User: Which surface does this 86-residue minibinder cover on its target, a DUF3224 domain-containing protein from an Acidobacteriota bacterium?

Target: MADATGAFEAKHTANTYSRTAEGDLVINAHFEGAGTGFDALFGTLSLTQKLSEAGATSGTCTWTGQSFQKDGATLGALADGTWEQLPGENKWKVVFNGEISNGDRIRTEGVIDLAAPLYTGSIFPA

Starting binder: MKVELSRSQIDIIEDFGDQAEPQAADDPEQFEHRIETLALMMPEDSEARDALAAFAEDWRENYENMSPKEARDRVREILDEILADQ

Predicted starting complex, target first:
């Protein structure tokens, strides 16, 4: 990957849970923070698992969020990605590829550390 | 150092300053990453970005010979100057 053009840091504030029509477990991890060029970031990392597979150490996930730019603009973001638990730790590597409402595409690479609790990452142009 | 920061960015900086010593001791690579994150959050071409980026590079090169307390003191000097204008 080329050099990062931005970064973000967010606190893990809460989880919410639901189930799909098929009976699978939905986990929503919520975050709030800030980053390069934006005064505030709010978003949710979501994943779905069969209950029998809730102990998985890797999988796919989605991101839905908003960022509030320093110039007053509000941007939305939708991304798809993967997560992988670091062996024996409450830390997760997360990679997203996403689309911003202004037309930009980005890739992020970050780590969720539940003990902190923080989600920090780098932003790359896609 | 004169930068305009949001409340969220100020909170991040204050929390990092409070946790700098234990983080530098416990996870030097993550400490570097958080400093680099803070640098990238500063305006491009700002004195603040340059200072944080320079410290991140110094930490990467010298952390085995820099105590966690020294690292905290050095990074807090930068952060306190940034926060003084808020």
């Amino acid at each position: 990957m080329a050099d990062a053009t931005g970064a973000f840091e967010a606190k893990h504030t809460a989880n919410t849970y639901s189930r799909t029509a098929e009976g699978d477990l939905v986990i929503n991890a919520h975050f709030e923070g800030a980053g390069t060029g934006f005064d505030a970031l709010f978003g949710t990392l979501s994943l779905t698992q069969k209950l029998s597979e809730a102990g998985a150490t890797s999988g796919t996930c989605t991101w839905t969020g908003q960022s509030f730019q320093k110039d007053g603009a509000t941007l939305g973001a939708l991304a798809d990605g993967t997560w992988e638990q670091l062996p024996g730790e409450n830390k997760w590597k997360v990679v997203f590829n996403g689309e911003i409402s202004n037309g930009d595409r980005i890739r992020t690479e970050g780590v969720i550390d539940l003990a902190a609790p923080l989600y920090t990452g780098s932003i790359f142009p896609a | 150092m004169k930068v305009e920061l949001s409340r969220s960015q100020i909170d991040i900086i204050e929390d990092f300053g409070d946790q700098a010593e234990p983080q530098a001791a416990d996870d030097p690579e993550q400490f570097e990453h958080r400093i680099e994150t803070l640098a990238l959050m500063m305006p491009e071409d700002s004195e603040a970005r340059d200072a944080l980026a320079a410290f991140a590079e110094d930490w990467r090169e010298n952390y085995e010979n820099m105590s966690p307390k020294e690292a905290r003191d050095r990074v807090r000097e930068i952060l306190d100057e940034i926060l003084a204008d808020q």

Reply: It covers a patch of strands and neighbouring loops. The binder's first helix lies along the target loop around Ala34 and Gly35, while its second crosses the strands carrying target Ala7, Glu9 and Gly121. No binder here has been made or tested; structures and binding effects alike are predicted. Each trial edits the best design so far, the incumbent.

User: If binder Ile12 to Val is the only difference from the start, does predicted binding stay the same?

Reply: No, it is predicted to decrease. Ile12, in the first helix, rests against target Glu9 and Ala34. Valine is one carbon shorter and may not reach them, though the variant has no reliable pose to confirm this.

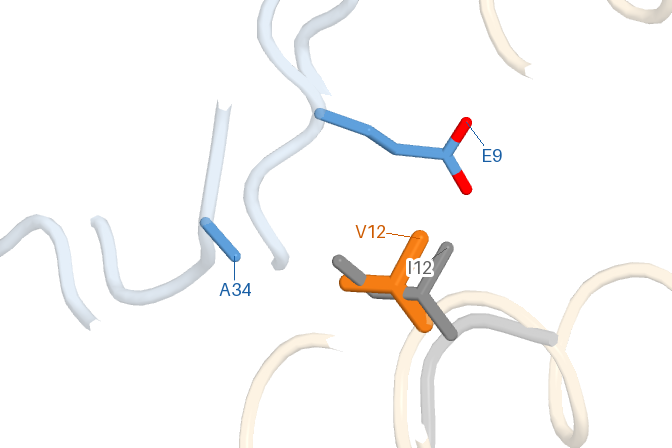
Binder Ile12 to Val, with the old side chain gray, the new one orange, and target Glu9 and Ala34 blue. Dashes in these pictures mark polar contacts in a single prediction; the text follows the consensus of the predictions, so the two can differ.

User: Would I regret ordering binder Ser8 to Asp, Arg34 to Glu and Arg49 to Met?

Reply: Probably; predicted binding gets worse, and the pose is uncertain. Binder Arg34, in the second helix, forms a salt bridge with target Glu9, which glutamate would likely repel. Binder Ser8 grazes target Asp39, so an acid may be unwelcome there too. Arg49, in the binder's third helix, has little contact to lose.

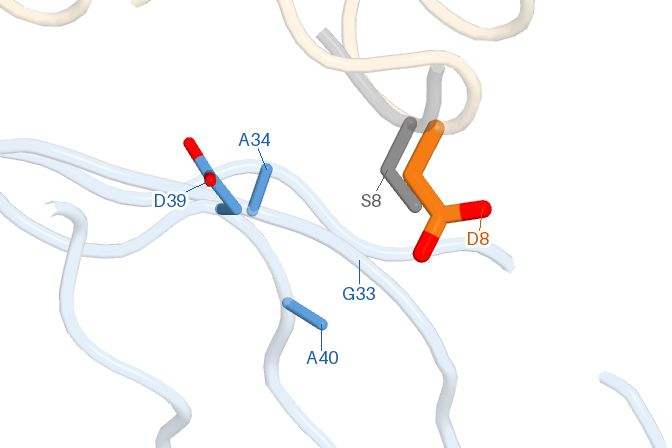
Binder Ser8 to Asp, with target Gly33, Ala34, Asp39 and Ala40.

User: Is the binder with His33 to Tyr and Leu40 to Ala predicted to be worse than the incumbent?

Reply: Yes, worse, with no dependable placement. In the second helix, His33 lies against target Gly121, and Leu40 covers target Gly6 and Ala7. Tyrosine may crowd the first spot, or alanine may leave the second bare.

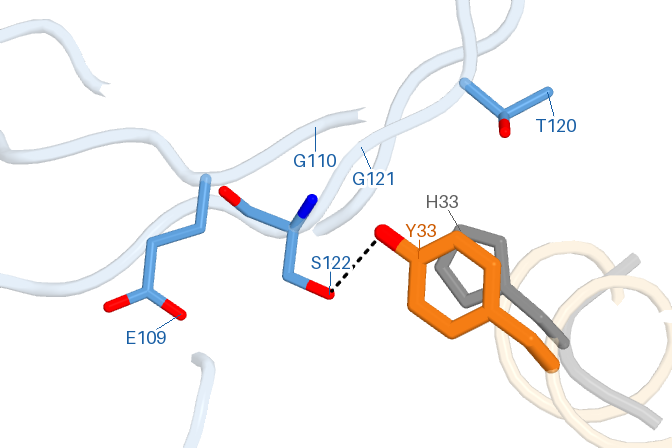
Binder His33 to Tyr, with target Thr120, Gly121 and Ser122.

User: After Ile12 to Tyr, Asp27 to Ser and Arg34 to Tyr, how well does this binder bind?

Reply: Far less well, according to the prediction, which finds no clear pose. The edits remove the charges behind the salt bridges from binder Asp27, in a loop, to target Lys91 and from binder Arg34 to target Glu9. Tyrosine may also be too bulky for Ile12's place.

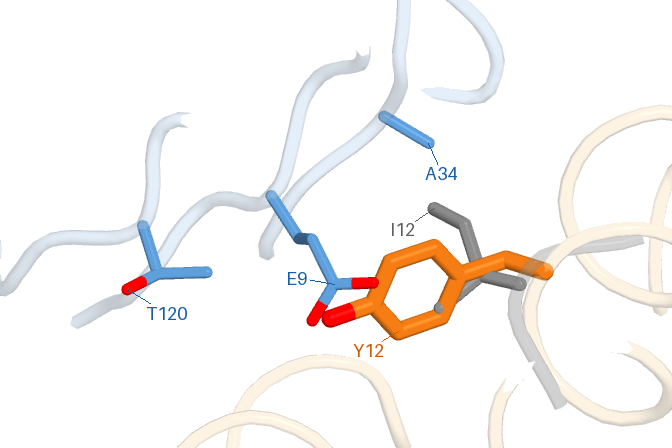
Binder Ile12 to Tyr, laid onto the earlier pose beside target Glu9, Ala34 and Thr120.

User: Do binder Ser6 to Thr, Leu40 to Val and Met41 to Leu enhance predicted affinity?

Reply: No, it is predicted to fall sharply. Binder Ser6, in a loop, hydrogen-bonds to the backbone of target Asp39, and binder Met41 lies on target Ala34 and Gly35. Each edit brings branching nearer the backbone, which may hinder a close fit, but the new contacts are unresolved.

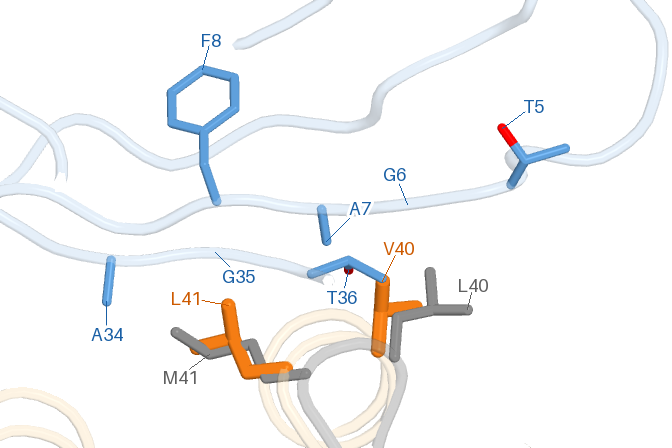
Binder Leu40 to Val and Met41 to Leu, overlaid on the earlier pose with target Gly6, Ala7, Ala34 and Gly35.

User: What's the likely effect of binder Gln9 to Asp, Arg34 to Leu and Leu40 to Pro?

Reply: A large predicted loss in binding, with no settled pose. Aspartate may be too short for Gln9's hydrogen bonds to target Lys70 and the Gly35 backbone. Leucine cannot form the salt bridge to target Glu9, and proline may distort the helix where its backbone bonds to target Thr36.

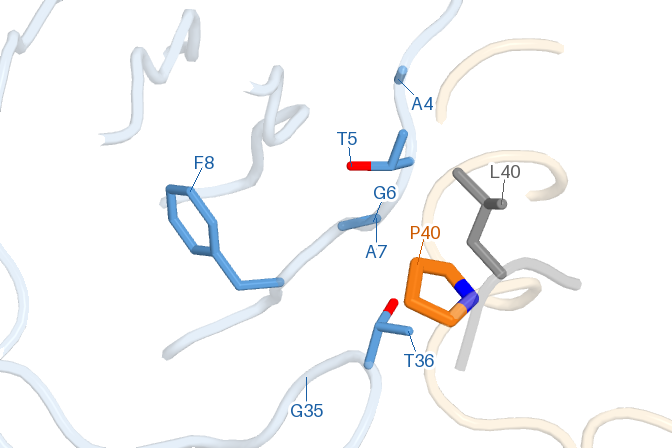
Binder Leu40 to Pro, placed on the earlier pose with target Gly6, Ala7 and Thr36.

User: With only binder Ser6 to Thr and Leu40 to Met, does predicted binding stay the same?

Reply: No, it is expected to drop steeply, and the placement is unreliable. Threonine keeps a hydroxyl, but its methyl may crowd target Asp39. Methionine could plausibly still cover target Gly6 and Ala7. The contacts don't reveal which edit is responsible.

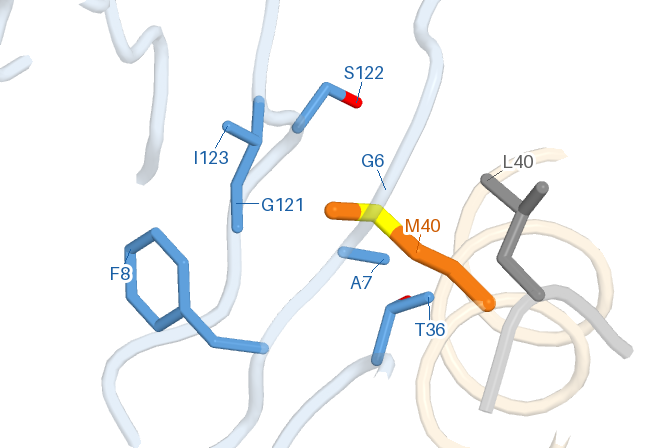
Binder Leu40 to Met, laid onto the earlier pose with target Gly6, Ala7, Phe8 and Thr36.

User: Is binder His33 to Leu something I'd regret ordering?

Reply: No, it improves predicted binding and becomes the incumbent. Where histidine meets target Gly121, leucine sits against target Thr120, whose methyl group may suit a nonpolar partner. Binder Thr37 also reaches that threonine, and binder Met41 trades target Ala34 for Phe8 and Glu9, suggesting that the helix settles better onto the strands.

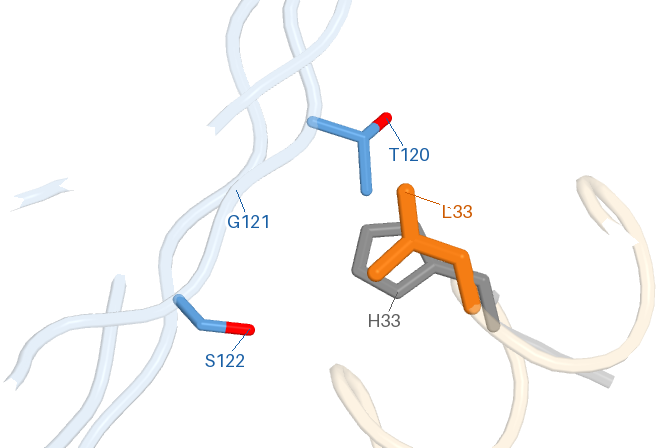
Binder His33 to Leu, with target Thr120, Gly121 and Ser122.

User: Is binder Ile12 to Val, made on this incumbent, worse in predicted binding?

Reply: Yes, far worse, again without a trustworthy pose. This lone edit now loses in both backgrounds, which suggests that isoleucine's extra carbon matters for packing against target Glu9 and Ala34.

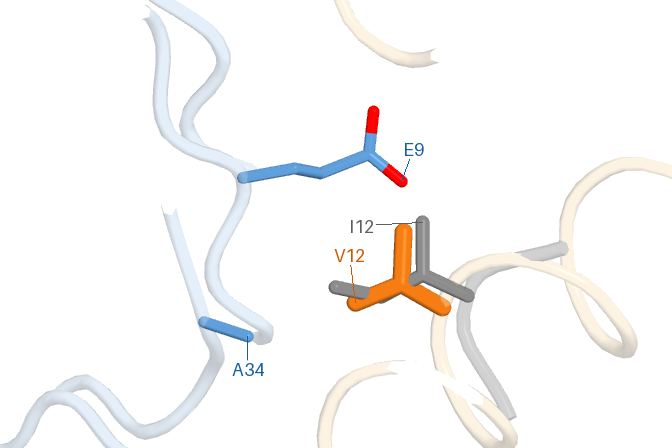
Binder Ile12 to Val, beside target Glu9 and Ala34.

User: After Ile12 to Ala and Thr37 to Val, how well does the binder bind?

Reply: Much less well in the prediction, and its position is unclear. Alanine trims the binder's Ile12 even further than valine does. Binder Thr37 sits on target Ala7 and Thr120; valine keeps its shape but removes a potentially useful hydroxyl.

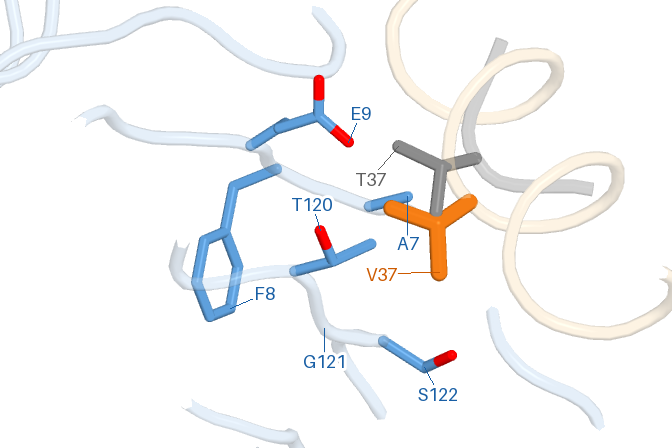
Binder Thr37 to Val, overlaid on the earlier pose with target Ala7, Phe8 and Thr120.

User: Does binder Met41 to Ser show enhanced predicted affinity over the incumbent?

Reply: No, the computed affinity is greatly diminished, and no firm pose emerges. Methionine spans target Phe8, Glu9 and Gly35, linking strand and loop. Small, polar serine probably leaves that space unfilled.

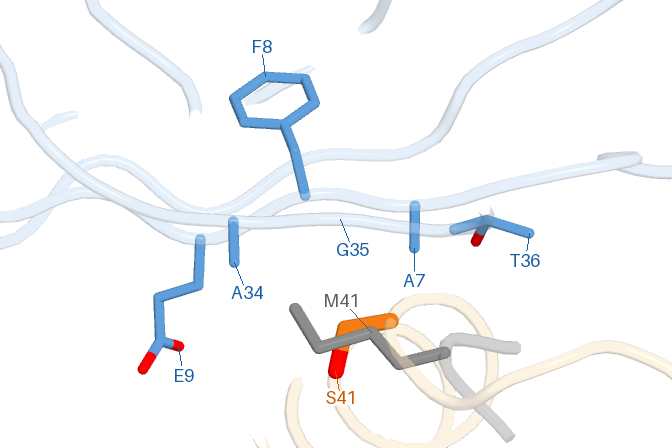
Binder Met41 to Ser, placed on the earlier pose with target Phe8, Glu9 and Gly35.

User: What's the likely effect of binder Ser6 to Arg?

Reply: A large loss in predicted binding, with no convincing placement. Serine's short side chain suits a close hydrogen bond to the backbone of target Asp39. Arginine offers that acid an opposite charge, but is probably too long to keep the geometry.

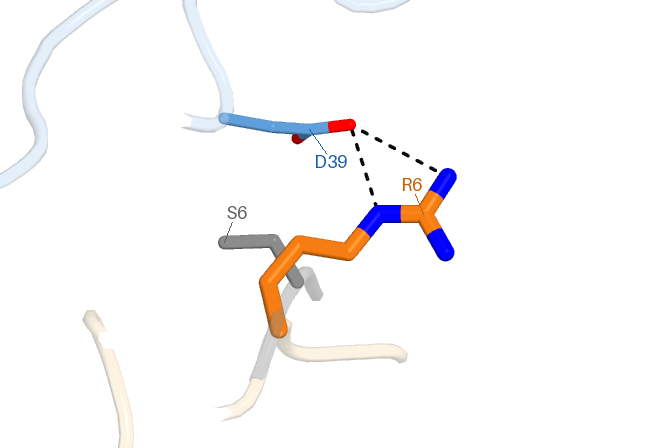
Binder Ser6 to Arg, with target Asp39.

User: If binder Ser8 to His and Gln9 to Tyr are the only differences, does predicted binding stay the same?

Reply: No, it is predicted to increase, and both edits carry forward. Serine only brushes the target, whereas histidine lies against target Gly33, Ala40 and Phe42. Tyrosine gives up the hydrogen bond to target Lys70, keeps the one to the Gly35 backbone and adds packing on target Ala34. Binder Met41 also shifts from target Glu9 to Ala7 and Ala34. The rings plausibly cover this region more fully, though neither can be credited alone.

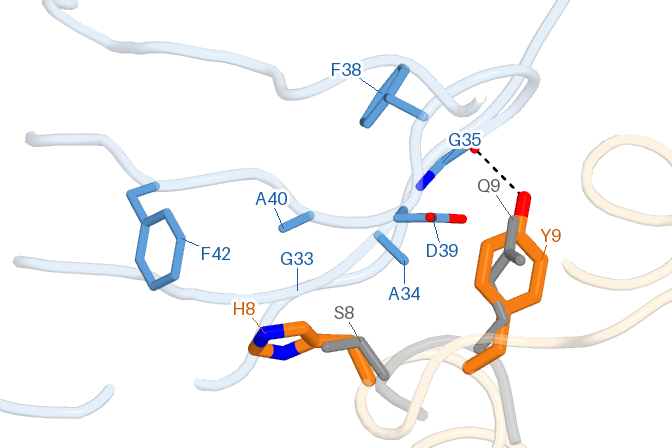
Binder Ser8 to His and Gln9 to Tyr, with target Gly33, Ala34, Gly35, Ala40 and Phe42.

User: Would I regret ordering binder Ile12 to Ala, Thr37 to Val and Met41 to Leu?

Reply: Probably; modelled binding gets far worse and the pose becomes doubtful. Alanine likely loses Ile12's reach to target Glu9. Binder Thr37 and Met41 both rest on target Ala7 and Phe8, so the edits may loosen both helices at once.

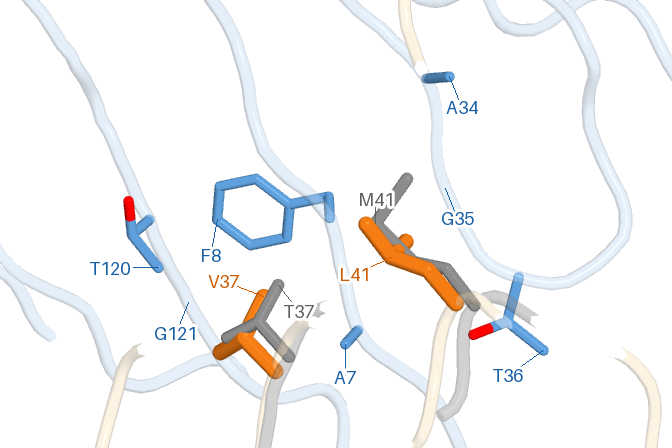
Binder Met41 to Leu and Thr37 to Val, with target Ala7, Phe8, Ala34 and Thr120.

User: Is the binder with Asp15 to Gly, Asp27 to Lys and Leu33 to Gln predicted to be worse than the incumbent?

Reply: Yes, much worse, with its contacts unresolved. Binder Asp15 is near target Glu9, and binder Asp27 near target Glu89 and Asp113, so the edits could ease repulsion. However, glycine tends to destabilize helices, lysine forfeits the salt bridge to target Lys91, and glutamine puts a polar group where leucine meets target Val111 and Thr120.

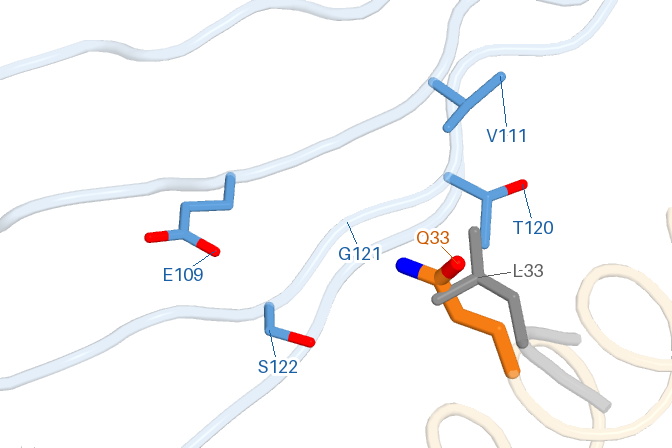
Binder Leu33 to Gln, laid onto the earlier pose with target Val111, Thr120 and Gly121.

User: After His8 to Ser, Thr37 to Val and Leu40 to Phe, how well does the binder bind?

Reply: Less well, by prediction. Serine loses histidine's packing on target Ala40 and Phe42, and valine trades target Phe8 for Gly121. Phenylalanine extends to target Ala4 and Thr5, but any benefit there seems outweighed.

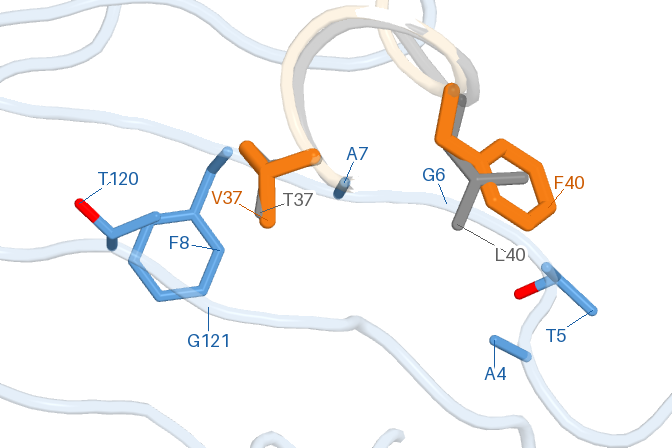
Binder Leu40 to Phe and Thr37 to Val, with target Ala4, Thr5, Ala7 and Thr120.

User: Do binder Gln30 to Glu, Arg34 to Val and Thr37 to Ser enhance predicted affinity?

Reply: No, it is predicted to be much diminished. Glutamate gains a salt bridge to target Lys91 but sits near the like-charged Asp113. Valine loses the bridge to target Glu9, and serine leaves target Ala7, Phe8 and Thr120 for Glu9. Binder Tyr9 also lets go of target Ala34 and Gly35. New contacts, including a bridge from binder Asp15 to target Lys11, apparently don't compensate.

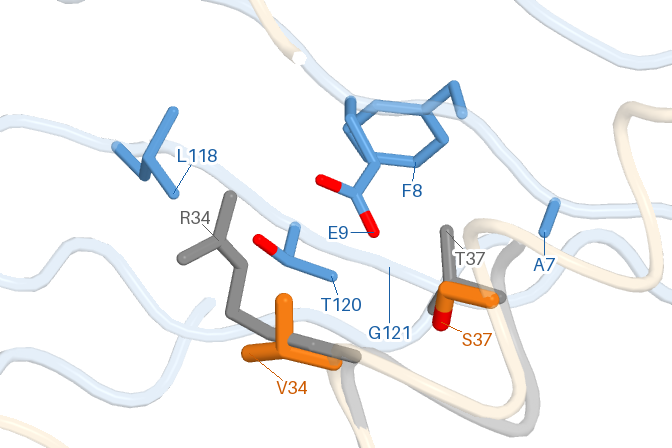
Binder Thr37 to Ser and Arg34 to Val, with target Ala7, Glu9, Leu118 and Thr120.

User: What's the likely effect of binder Arg34 to Lys?

Reply: A large predicted loss in binding. Lysine keeps the salt bridge to target Glu9 but loses arginine's packing on target Leu118. Binder Asp27 also parts from target Lys91, and binder Leu33 from target Val111. Charge alone seems insufficient; arginine's longer reach and flat end may help seat the helix.

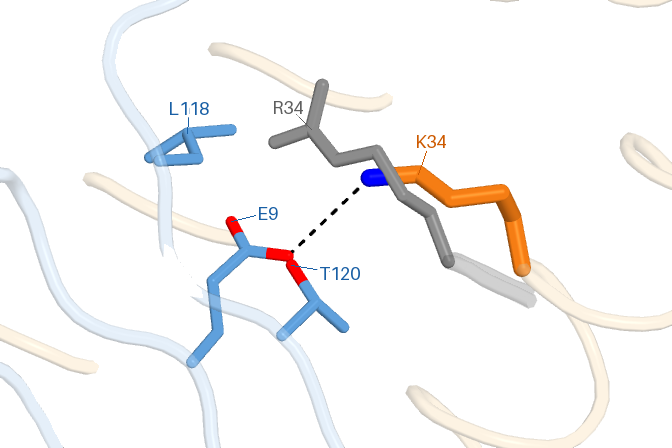
Binder Arg34 to Lys, with target Glu9, Leu118 and Thr120.

User: With binder Gln30 to Leu, Leu40 to Met and Arg49 to Ser, does predicted binding stay the same?

Reply: No, it is expected to increase, making this the incumbent. Leucine rests against target Asp113, whereas Gln30 hardly meets the target. Methionine keeps Leu40's contacts and extends to target Ala4 and Thr5. Binder position 49 has no lasting contact either way. Elsewhere, binder Tyr9 meets target Lys70, binder Gln19 hydrogen-bonds to the backbone of target Ala116, and binder Thr37 swaps packing on target Thr120 for a hydrogen bond. Wider coverage may explain the gain, but no edit is isolated.

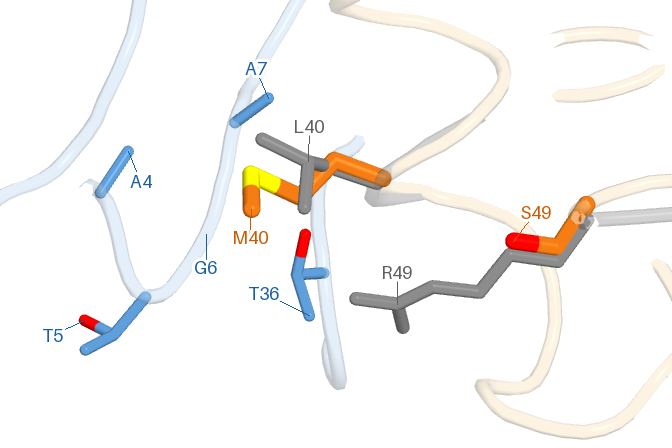
Binder Leu40 to Met and Arg49 to Ser, with target Ala4, Thr5, Gly6, Ala7 and Thr36.

User: Which design is best overall?

Reply: This incumbent, which is predicted to bind far better than the start. It carries Ser8 to His, Gln9 to Tyr, Gln30 to Leu, His33 to Leu, Leu40 to Met and Arg49 to Ser.

Final binder: MKVELSRHYIDIIEDFGDQAEPQAADDPELFELRIETLAMMMPEDSEASDALAAFAEDWRENYENMSPKEARDRVREILDEILADQ

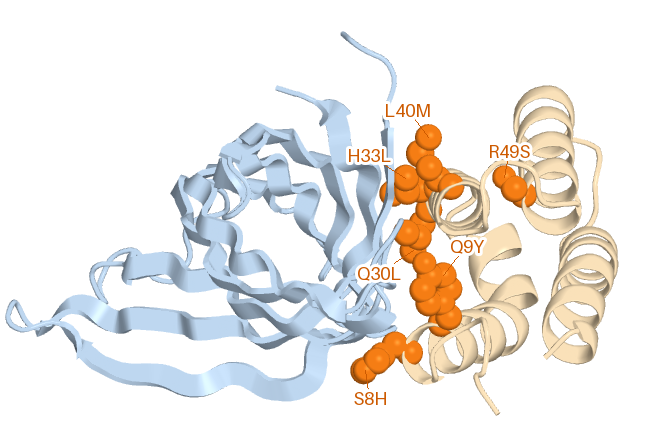
The final complex, with the target pale blue, the binder pale orange and side chains that differ from the start as orange spheres.

User: What does this target want from a binder?

Reply: The predictions favor side chains large enough to cover a surface rich in glycine and alanine. On the binder's first helix, that means the His8 and Tyr9 rings, supported as a pair, and Ile12 against target Glu9 and Ala34. Just before that helix, they favor a small Ser6 bonding to the backbone of target Asp39.

On the binder's second helix, they favor nonpolar Leu33 on target Val111 and Thr120, Arg34 engaging target Glu9 and Leu118, and Thr37 offering a hydroxyl to target Thr120. Long, flexible Met40 and Met41 cover the target from Ala4 to Phe8. Support for Met40 depends on context: it gains alongside Leu30 and Ser49 but loses alongside Thr6. Binder Asp27 adds a salt bridge to target Lys91, despite nearby acids.

The clearest things to avoid in the binder, each a predicted loss on its own, are shortening Ile12, shrinking Met41 to serine, putting arginine at position 6 and replacing Arg34 with lysine. The predictions favor keeping reach and shape at these positions, even over substitutes that look chemically conservative.